# A nanobody against a PqqD family protein

The target is a PqqD family protein from Actinomycetes.

Target sequence: MATRPDHDLTAQVRPDGYLELYSPRTGRRHRCGPRGTTMWLALQRSDWQPELAADEIAAHLGVDPHSIRCDIHAWLVHFREAGE

Starting nanobody, numbered sequentially along the chain: EVQLVESGGGVVQPGGSLRLSCAASGFTSDYAPLHWVRQAPGKGPEWVSSILIVLGYTLYADSVKGRFTISRDNSKNTLYLQMNSLRPEDTALYYCARTVGNDGLFTDEPGYFEYSSQGTLVTVSS

Folding the sequences together gives this model.
């Protein structure tokens, strides 16, 4: 299933200190906490390959990649359901 | 208890450079970003830059892009702000901050900054 956005998303810091993803193409905003923003960044760096993204995050945290893969899949499902 | 202690402020001429440091003690969140925020005389706080600790991703306000660089030394638990090509309008009290709040994958609840207590003064004047 293709989950890659068709546009460049940007990350910005909101006045409340949280990161927000913004699509210039659609004008949509996706409010992510730091964990969700980390998932997006890792997906971007891996060209939207979830297994590679999870491996990178897990290596930084020193944890089992399986739990990170679960988080990334939950993130991708939520992002798709919110209309990208 | 997390404590943030900044240093490195001073007086410089326009075009000069300065590096601010922020030592974190206690602990830091693996995911939560760290920030530099400044407050010029008579103005409200202005966000300057952020770094997401896990992946080292950096963000900058348009007013400082190309001139300022945020970085972190994990071994010393220290946040830096390298400021180049300084201008008089960069004169401000500079604070480091961390984000506090729900760190979930998605959230509707607001977070907020937890600031260092003192700030470090940067004065840019000829």

All structures and binding outcomes here are computed predictions, not measurements.

## Around target residues 13 to 18

Binder Gly111 only grazes target Asp16, Tyr18 and Arg31. What does the substitution G111P do?

The calculation favors it, and it is carried forward. Proline rests against target Asp16 and Tyr18, while binder Pro33 and Leu52 gain contact with target Gly17. The ring probably fills space that glycine leaves empty, and may stiffen the binder's loop.

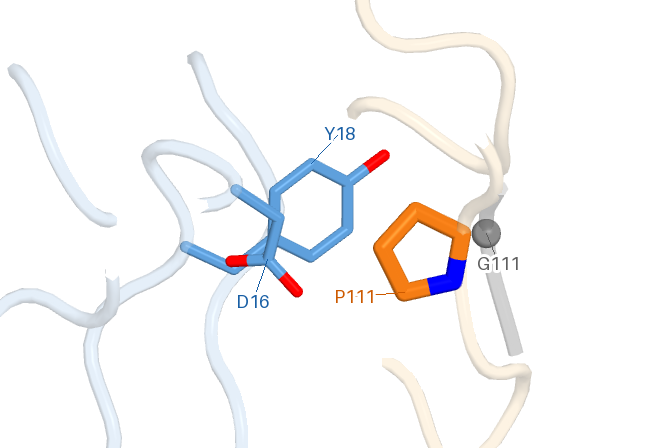
G111P beside target Asp16 and Tyr18, with the old side chain in gray, the new one in orange and target residues in blue. These views use one predicted model apiece and draw its polar contacts as dashes; the discussion ignores those that don't recur across predictions.

Binder Tyr57 lies against target Val13 and Leu41. How does Y57P compare with the best design so far?

It is predicted to bind much more weakly, so tyrosine stays. Proline hardly reaches target Leu41. Binder Trp47 and Ser50 lose their hold on target Pro15, and binder Leu52 leaves target Thr37. Proline likely uncovers a hydrophobic patch and distorts the nearby backbone.

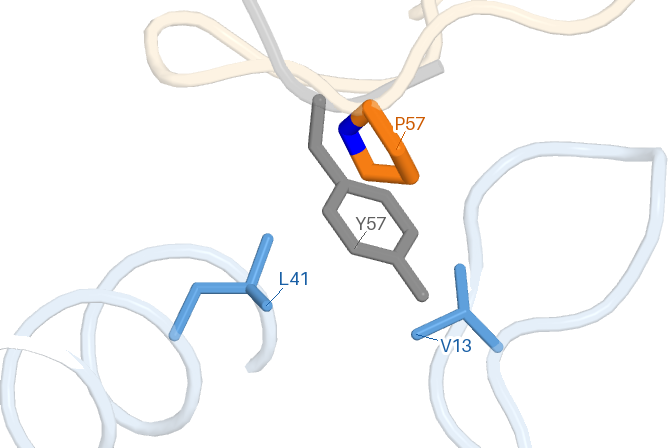
Y57P with target Val13 and Leu41.

Binder Ser50 makes a hydrogen bond to the backbone of target Pro15. What happens with S50W?

This step is disfavored by the calculation and dropped. Tryptophan touches target Val13, Pro15 and Gly17 but gives up the hydrogen bond. Despite gains elsewhere, binder Leu52 loses target Gly17 and Thr37, and binder Leu55 loses target His60, suggesting that the large ring displaces its neighbors.

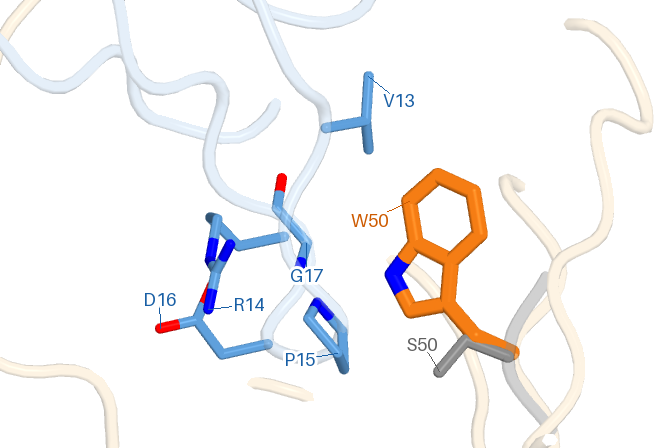
S50W along the target stretch from Val13 to Gly17.

Binder Thr107 touches target Tyr18 and shares a backbone hydrogen bond with target Arg31. How does T107V fare?

Predicted binding is tighter, and Val107 joins Pro111 in the best design so far. Valine keeps both interactions and also fits against target Arg31 and Gly33, while binder Gly104 gains a backbone hydrogen bond to target Gly36. Exchanging a hydroxyl for a methyl preserves the branched shape, and probably suits a spot partly shielded from water.

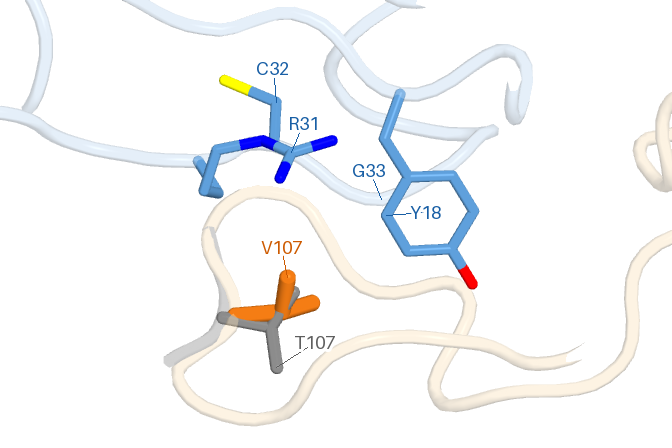
T107V among target Tyr18, Arg31, Cys32 and Gly33.

Binder His35 sits against target Asp16. What follows from H35D?

The calculation strongly disfavors it, and histidine remains. Aspartate merely brushes target Pro15. Some contacts appear elsewhere, but binder Leu52 loses target Thr37, and binder Gly104 loses its bond to target Gly36. Repulsion between the new carboxylate and target Asp16 is a plausible cause.

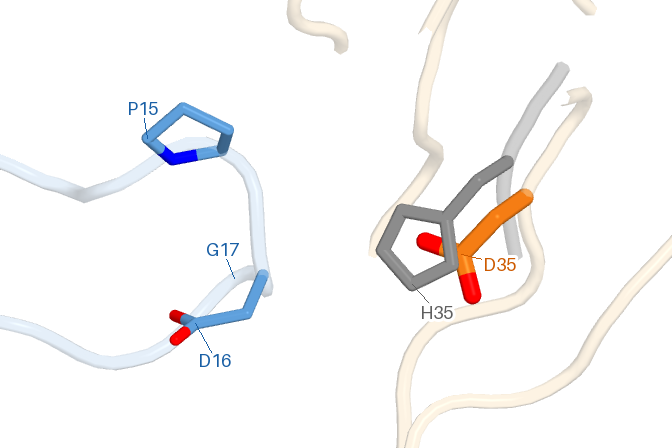
H35D near target Pro15, Asp16 and Gly17.

Binder Pro111 rests against target Asp16 and Tyr18. What is the effect of P111Y?

Modelled binding is far weaker, so proline is kept. Tyrosine touches the same residues and adds a hydrogen bond to target Asp16, while binder Leu59 loses target Val13. These contacts hardly explain so large a drop; the loop may depend on proline's compact, constrained shape.

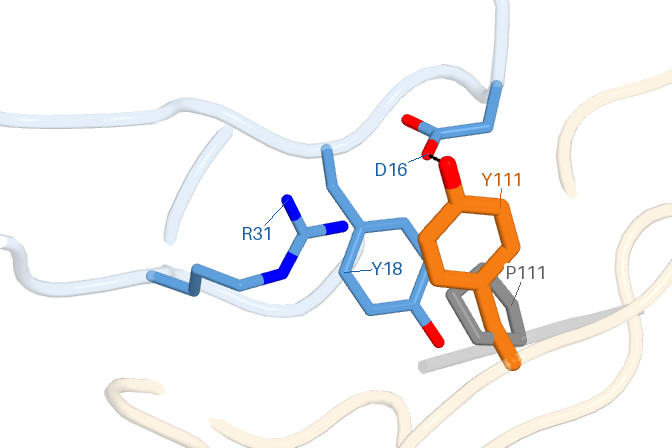
P111Y with target Asp16, Tyr18 and Arg31.

## Along the binder's long CDR3 loop

Binder Phe106 lies among target Leu21, His30, Cys32, Trp75 and His78. How does the design respond to F106M?

It is predicted to bind more weakly, and the substitution is set aside. Of those partners, methionine retains only His30. The backbone pairings of binder Asp103 and Gly104 with target Arg35 and Gly36 also break, although Asp103 finds another hydrogen bond to Arg35. A slim, flexible chain probably cannot fill this pocket as a flat ring does.

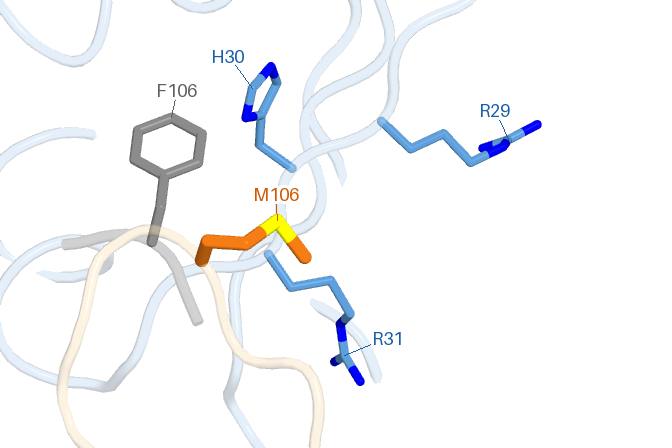
F106M near target Arg29, His30 and Arg31, with the old binder laid onto the new pose.

Binder Phe106 therefore still spans the pocket between target Leu21 and Trp75. What about F106L?

It is strongly disfavored by the calculation and discarded. Leucine also touches only target His30, and the same backbone pairings are lost. Hydrophobic character alone seems insufficient without the reach and breadth of the ring.

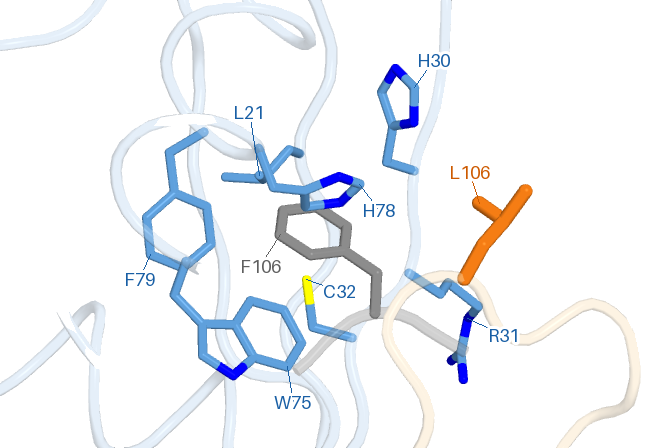
F106L amid target Leu21, His30, Cys32, Trp75 and His78.

Binder Asn102 hydrogen-bonds through its backbone to target Tyr18. What does N102H bring?

Computed binding weakens, so histidine is not adopted. The bond to target Tyr18 survives, but binder Asp103 trades its backbone pairing with target Arg35 for a side-chain bond, and binder Leu105 loses target Gly36. The bulkier residue may act indirectly by shifting the loop.

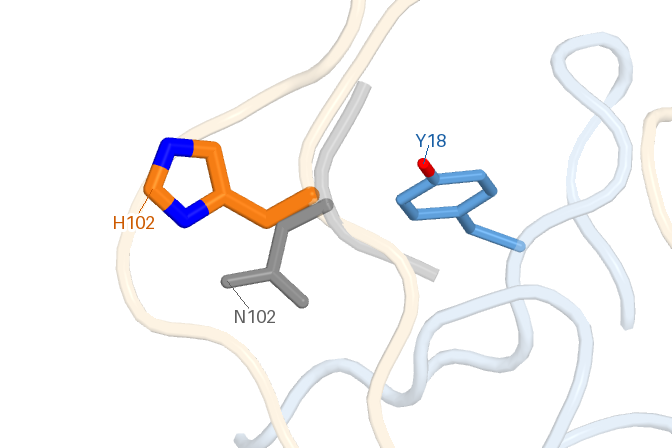
N102H beside target Tyr18.

Binder Phe113 leans on target Asp16. How does F113Y turn out?

The prediction is essentially unchanged, and phenylalanine is retained. Tyrosine forms a hydrogen bond to the backbone of target Pro15 in place of the contact with target Asp16. The gain and the loss may roughly cancel.

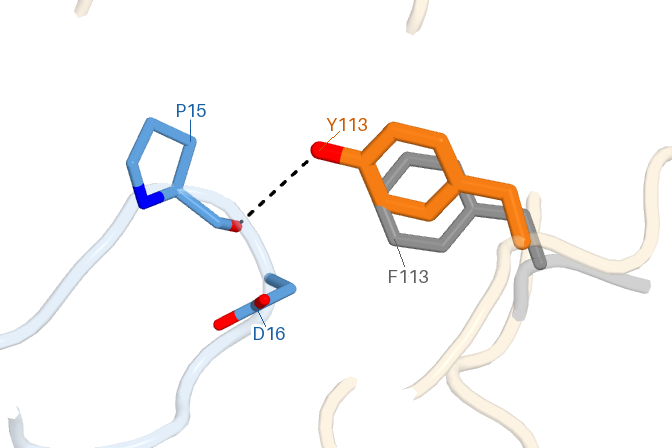
F113Y with target Pro15 and Asp16.

Binder Gly104 makes backbone hydrogen bonds with target Gly33 and Gly36. What comes of G104S?

The design is expected to bind much more weakly, and glycine stays. Serine keeps the bond to target Gly33 but loses the one to Gly36, and binder Val107 loses contact with target Gly33. So close an approach between backbones probably needs glycine's small size or its unusual freedom to turn.

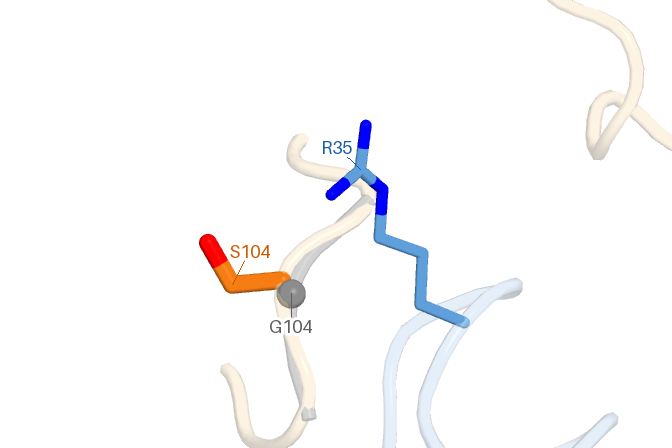
G104S next to target Arg35.

Binder Pro111 still contacts target Asp16 and Tyr18. Where does P111L lead?

It leads to far weaker predicted binding and is dropped. Leucine keeps target Tyr18 but exchanges Asp16 for Pro34. Binder Pro33 loses target Gly17, and binder Thr99 loses target Tyr18. Taken with glycine and tyrosine, this suggests that proline's rigid shape matters more than bulk.

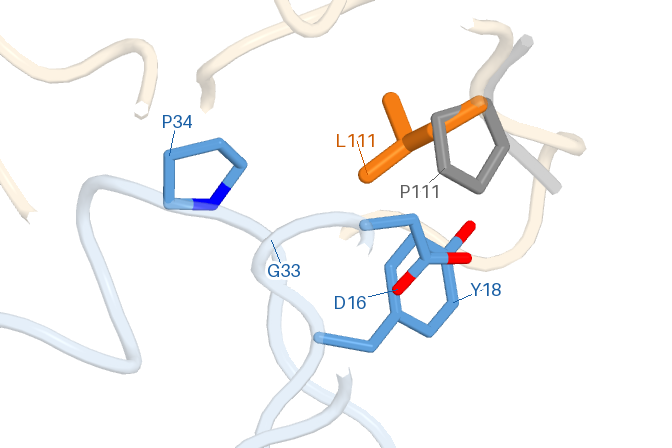
P111L among target Asp16, Tyr18, Gly33 and Pro34.

The ring of binder Phe106 meets target Leu21, His30, Cys32, Trp75 and His78. What is the result of F106G?

The calculation disfavors it heavily, and the ring is kept. Glycine makes no lasting contact with the target, and binder Gly104 loses its bond to target Gly36. An empty pocket and a looser loop are both likely costs.

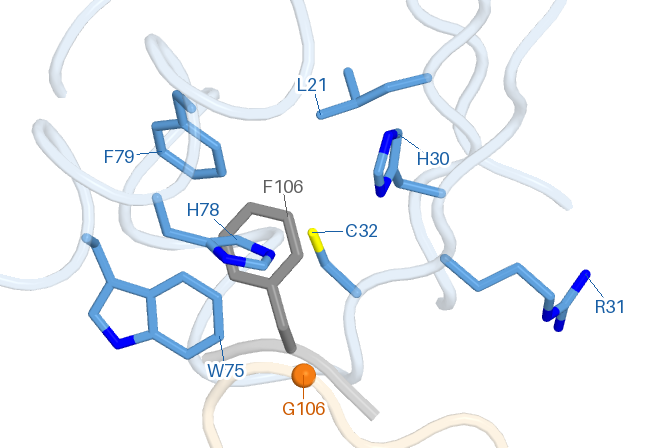
F106G with target Leu21, His30, Cys32, Trp75 and His78.

Binder Asn102 still has its backbone bond to target Tyr18. How does N102D compare?

It is predicted to bind more tightly, and Asp102 joins Val107 and Pro111 in the best design so far. The bond to target Tyr18 persists, while target Arg31 gains a hydrogen bond with the backbone of binder Asp108 and a contact with binder Pro110. Unlike histidine, aspartate matches asparagine in size, and its charge may help settle the loop on a surface bearing arginines.

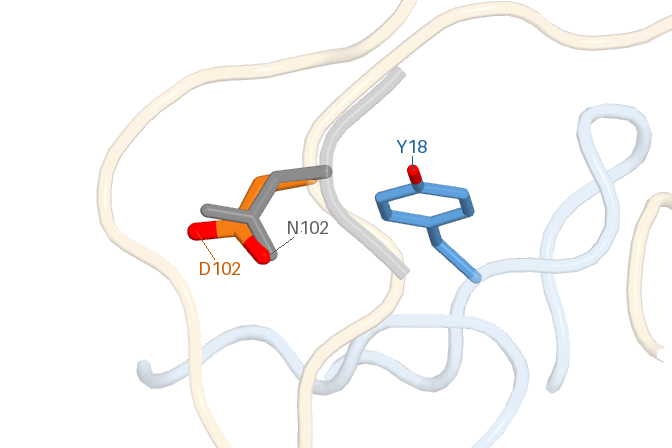
N102D beside target Tyr18.

## Across the interface, from target Val13 to His78

Binder Leu59 touches target Val13. What does L59G do?

This step is strongly disfavored by the calculation, so leucine remains. Glycine has no stable target contact, and the losses extend to the long loop, where binder Asp103, Phe106 and Asp108 lose interactions with target Arg35, Leu21 and Arg31, respectively. Leucine may act as a hydrophobic brace that orients the whole binder.

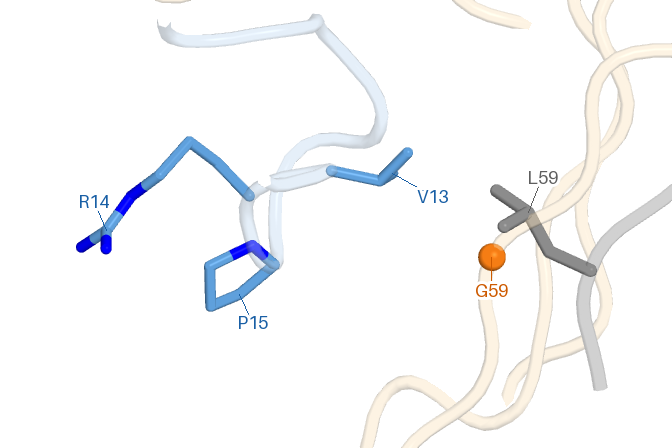
L59G near target Val13, Arg14 and Pro15.

Binder Asp103 lies against target Pro34 and Arg35, pairing backbones with the latter. What happens with D103Q?

Predicted binding stays about level, and aspartate is kept. Glutamine preserves the backbone bond and the contact with target Pro34, though it no longer nestles against Arg35. The backbone seems to matter more here than the charge.

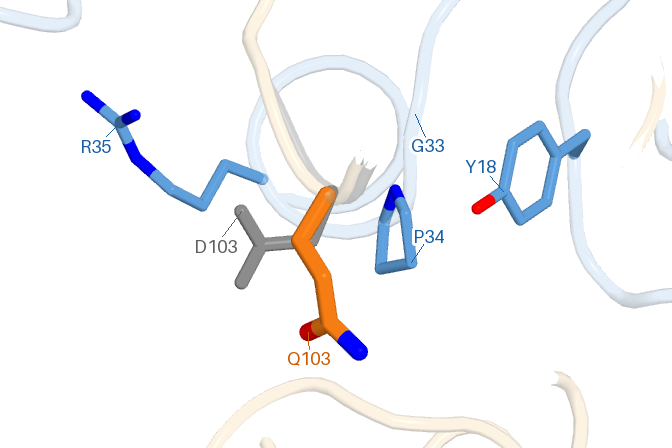
D103Q with target Tyr18, Gly33, Pro34 and Arg35.

Binder Phe106 occupies the pocket lined by target Leu21, His30, Cys32, Trp75 and His78. How does F106I fare?

Modelled binding is much weaker, and the substitution is rejected. Isoleucine reaches only target His78, and binder Asp108 and Pro110 let go of target Arg31. Its short, branched chain appears unable to span the pocket.

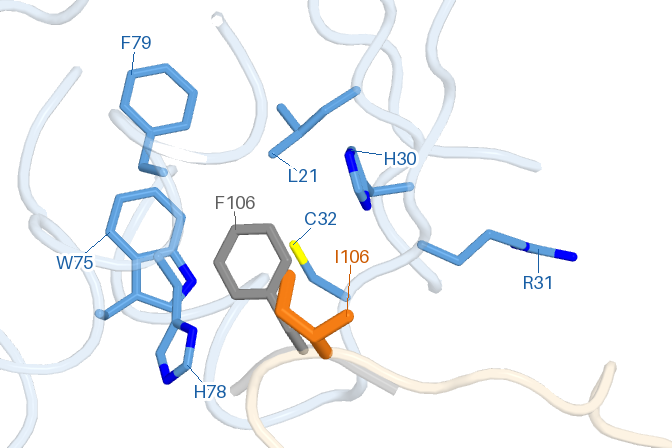
F106I amid target Leu21, His30, Cys32, Trp75 and His78.

Binder Tyr57 covers target Val13 and Leu41. What is the effect of Y57L?

The calculation disfavors it, so tyrosine stays. Leucine touches both residues, yet binder Leu52 loses target Thr37, binder Leu59 loses target Val13, and binder Val54 loses its backbone bond to target His60 while gaining contact with Leu61. As the proline variant also suggests, the aromatic ring probably helps position its neighbors.

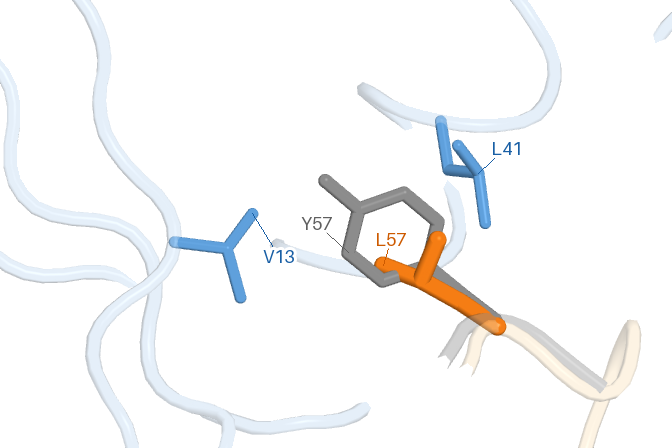
Y57L with target Val13 and Leu41.

## The whole interface

The best design overall carries N102D, T107V and G111P, and is predicted to bind far more tightly than the starting nanobody. Its interface is modelled with confidence.

Final sequence: EVQLVESGGGVVQPGGSLRLSCAASGFTSDYAPLHWVRQAPGKGPEWVSSILIVLGYTLYADSVKGRFTISRDNSKNTLYLQMNSLRPEDTALYYCARTVGDDGLFVDEPPYFEYSSQGTLVTVSS

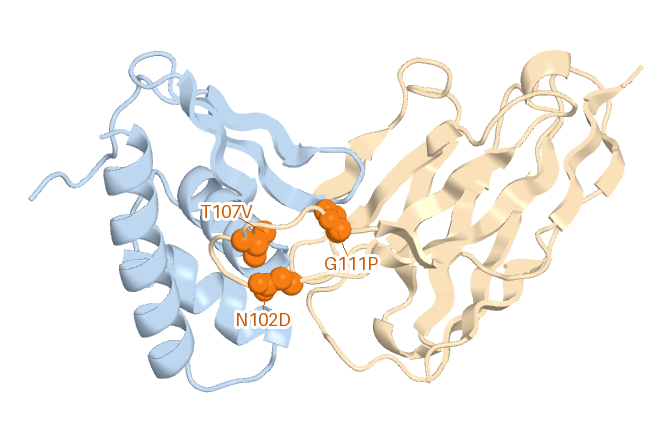
The final complex, with the target in pale blue, the binder in pale orange and the side chains that differ from the start as orange spheres.

Against this target, the predictions favor a long binder loop whose backbone hydrogen-bonds to the target between Arg31 and Gly36. Within that loop they prefer glycine at 104 for a close approach, and phenylalanine at 106 to fill the pocket of target Leu21, His30, Cys32, Trp75 and His78. Around target Tyr18 they favor a small acidic residue at binder position 102, nonpolar valine at 107 and rigid proline at 111.

Outside the loop, they favor aromatic Tyr57 and hydrophobic Leu59 on the binder to cover target Val13, with binder His35 and small, polar Ser50 facing the target loop at Pro15 and Asp16. Binder positions 103 and 113 tolerate glutamine and tyrosine, respectively, without a clear gain.

On the binder, the predictions argue against replacing the rings at 57 and 106 with nonaromatic residues, adding bulk at 50, 102, 104 or 111, removing the side chain at 59, and placing a negative charge at 35. A new contact is unlikely to help if making it disturbs the packing and backbone bonds around it.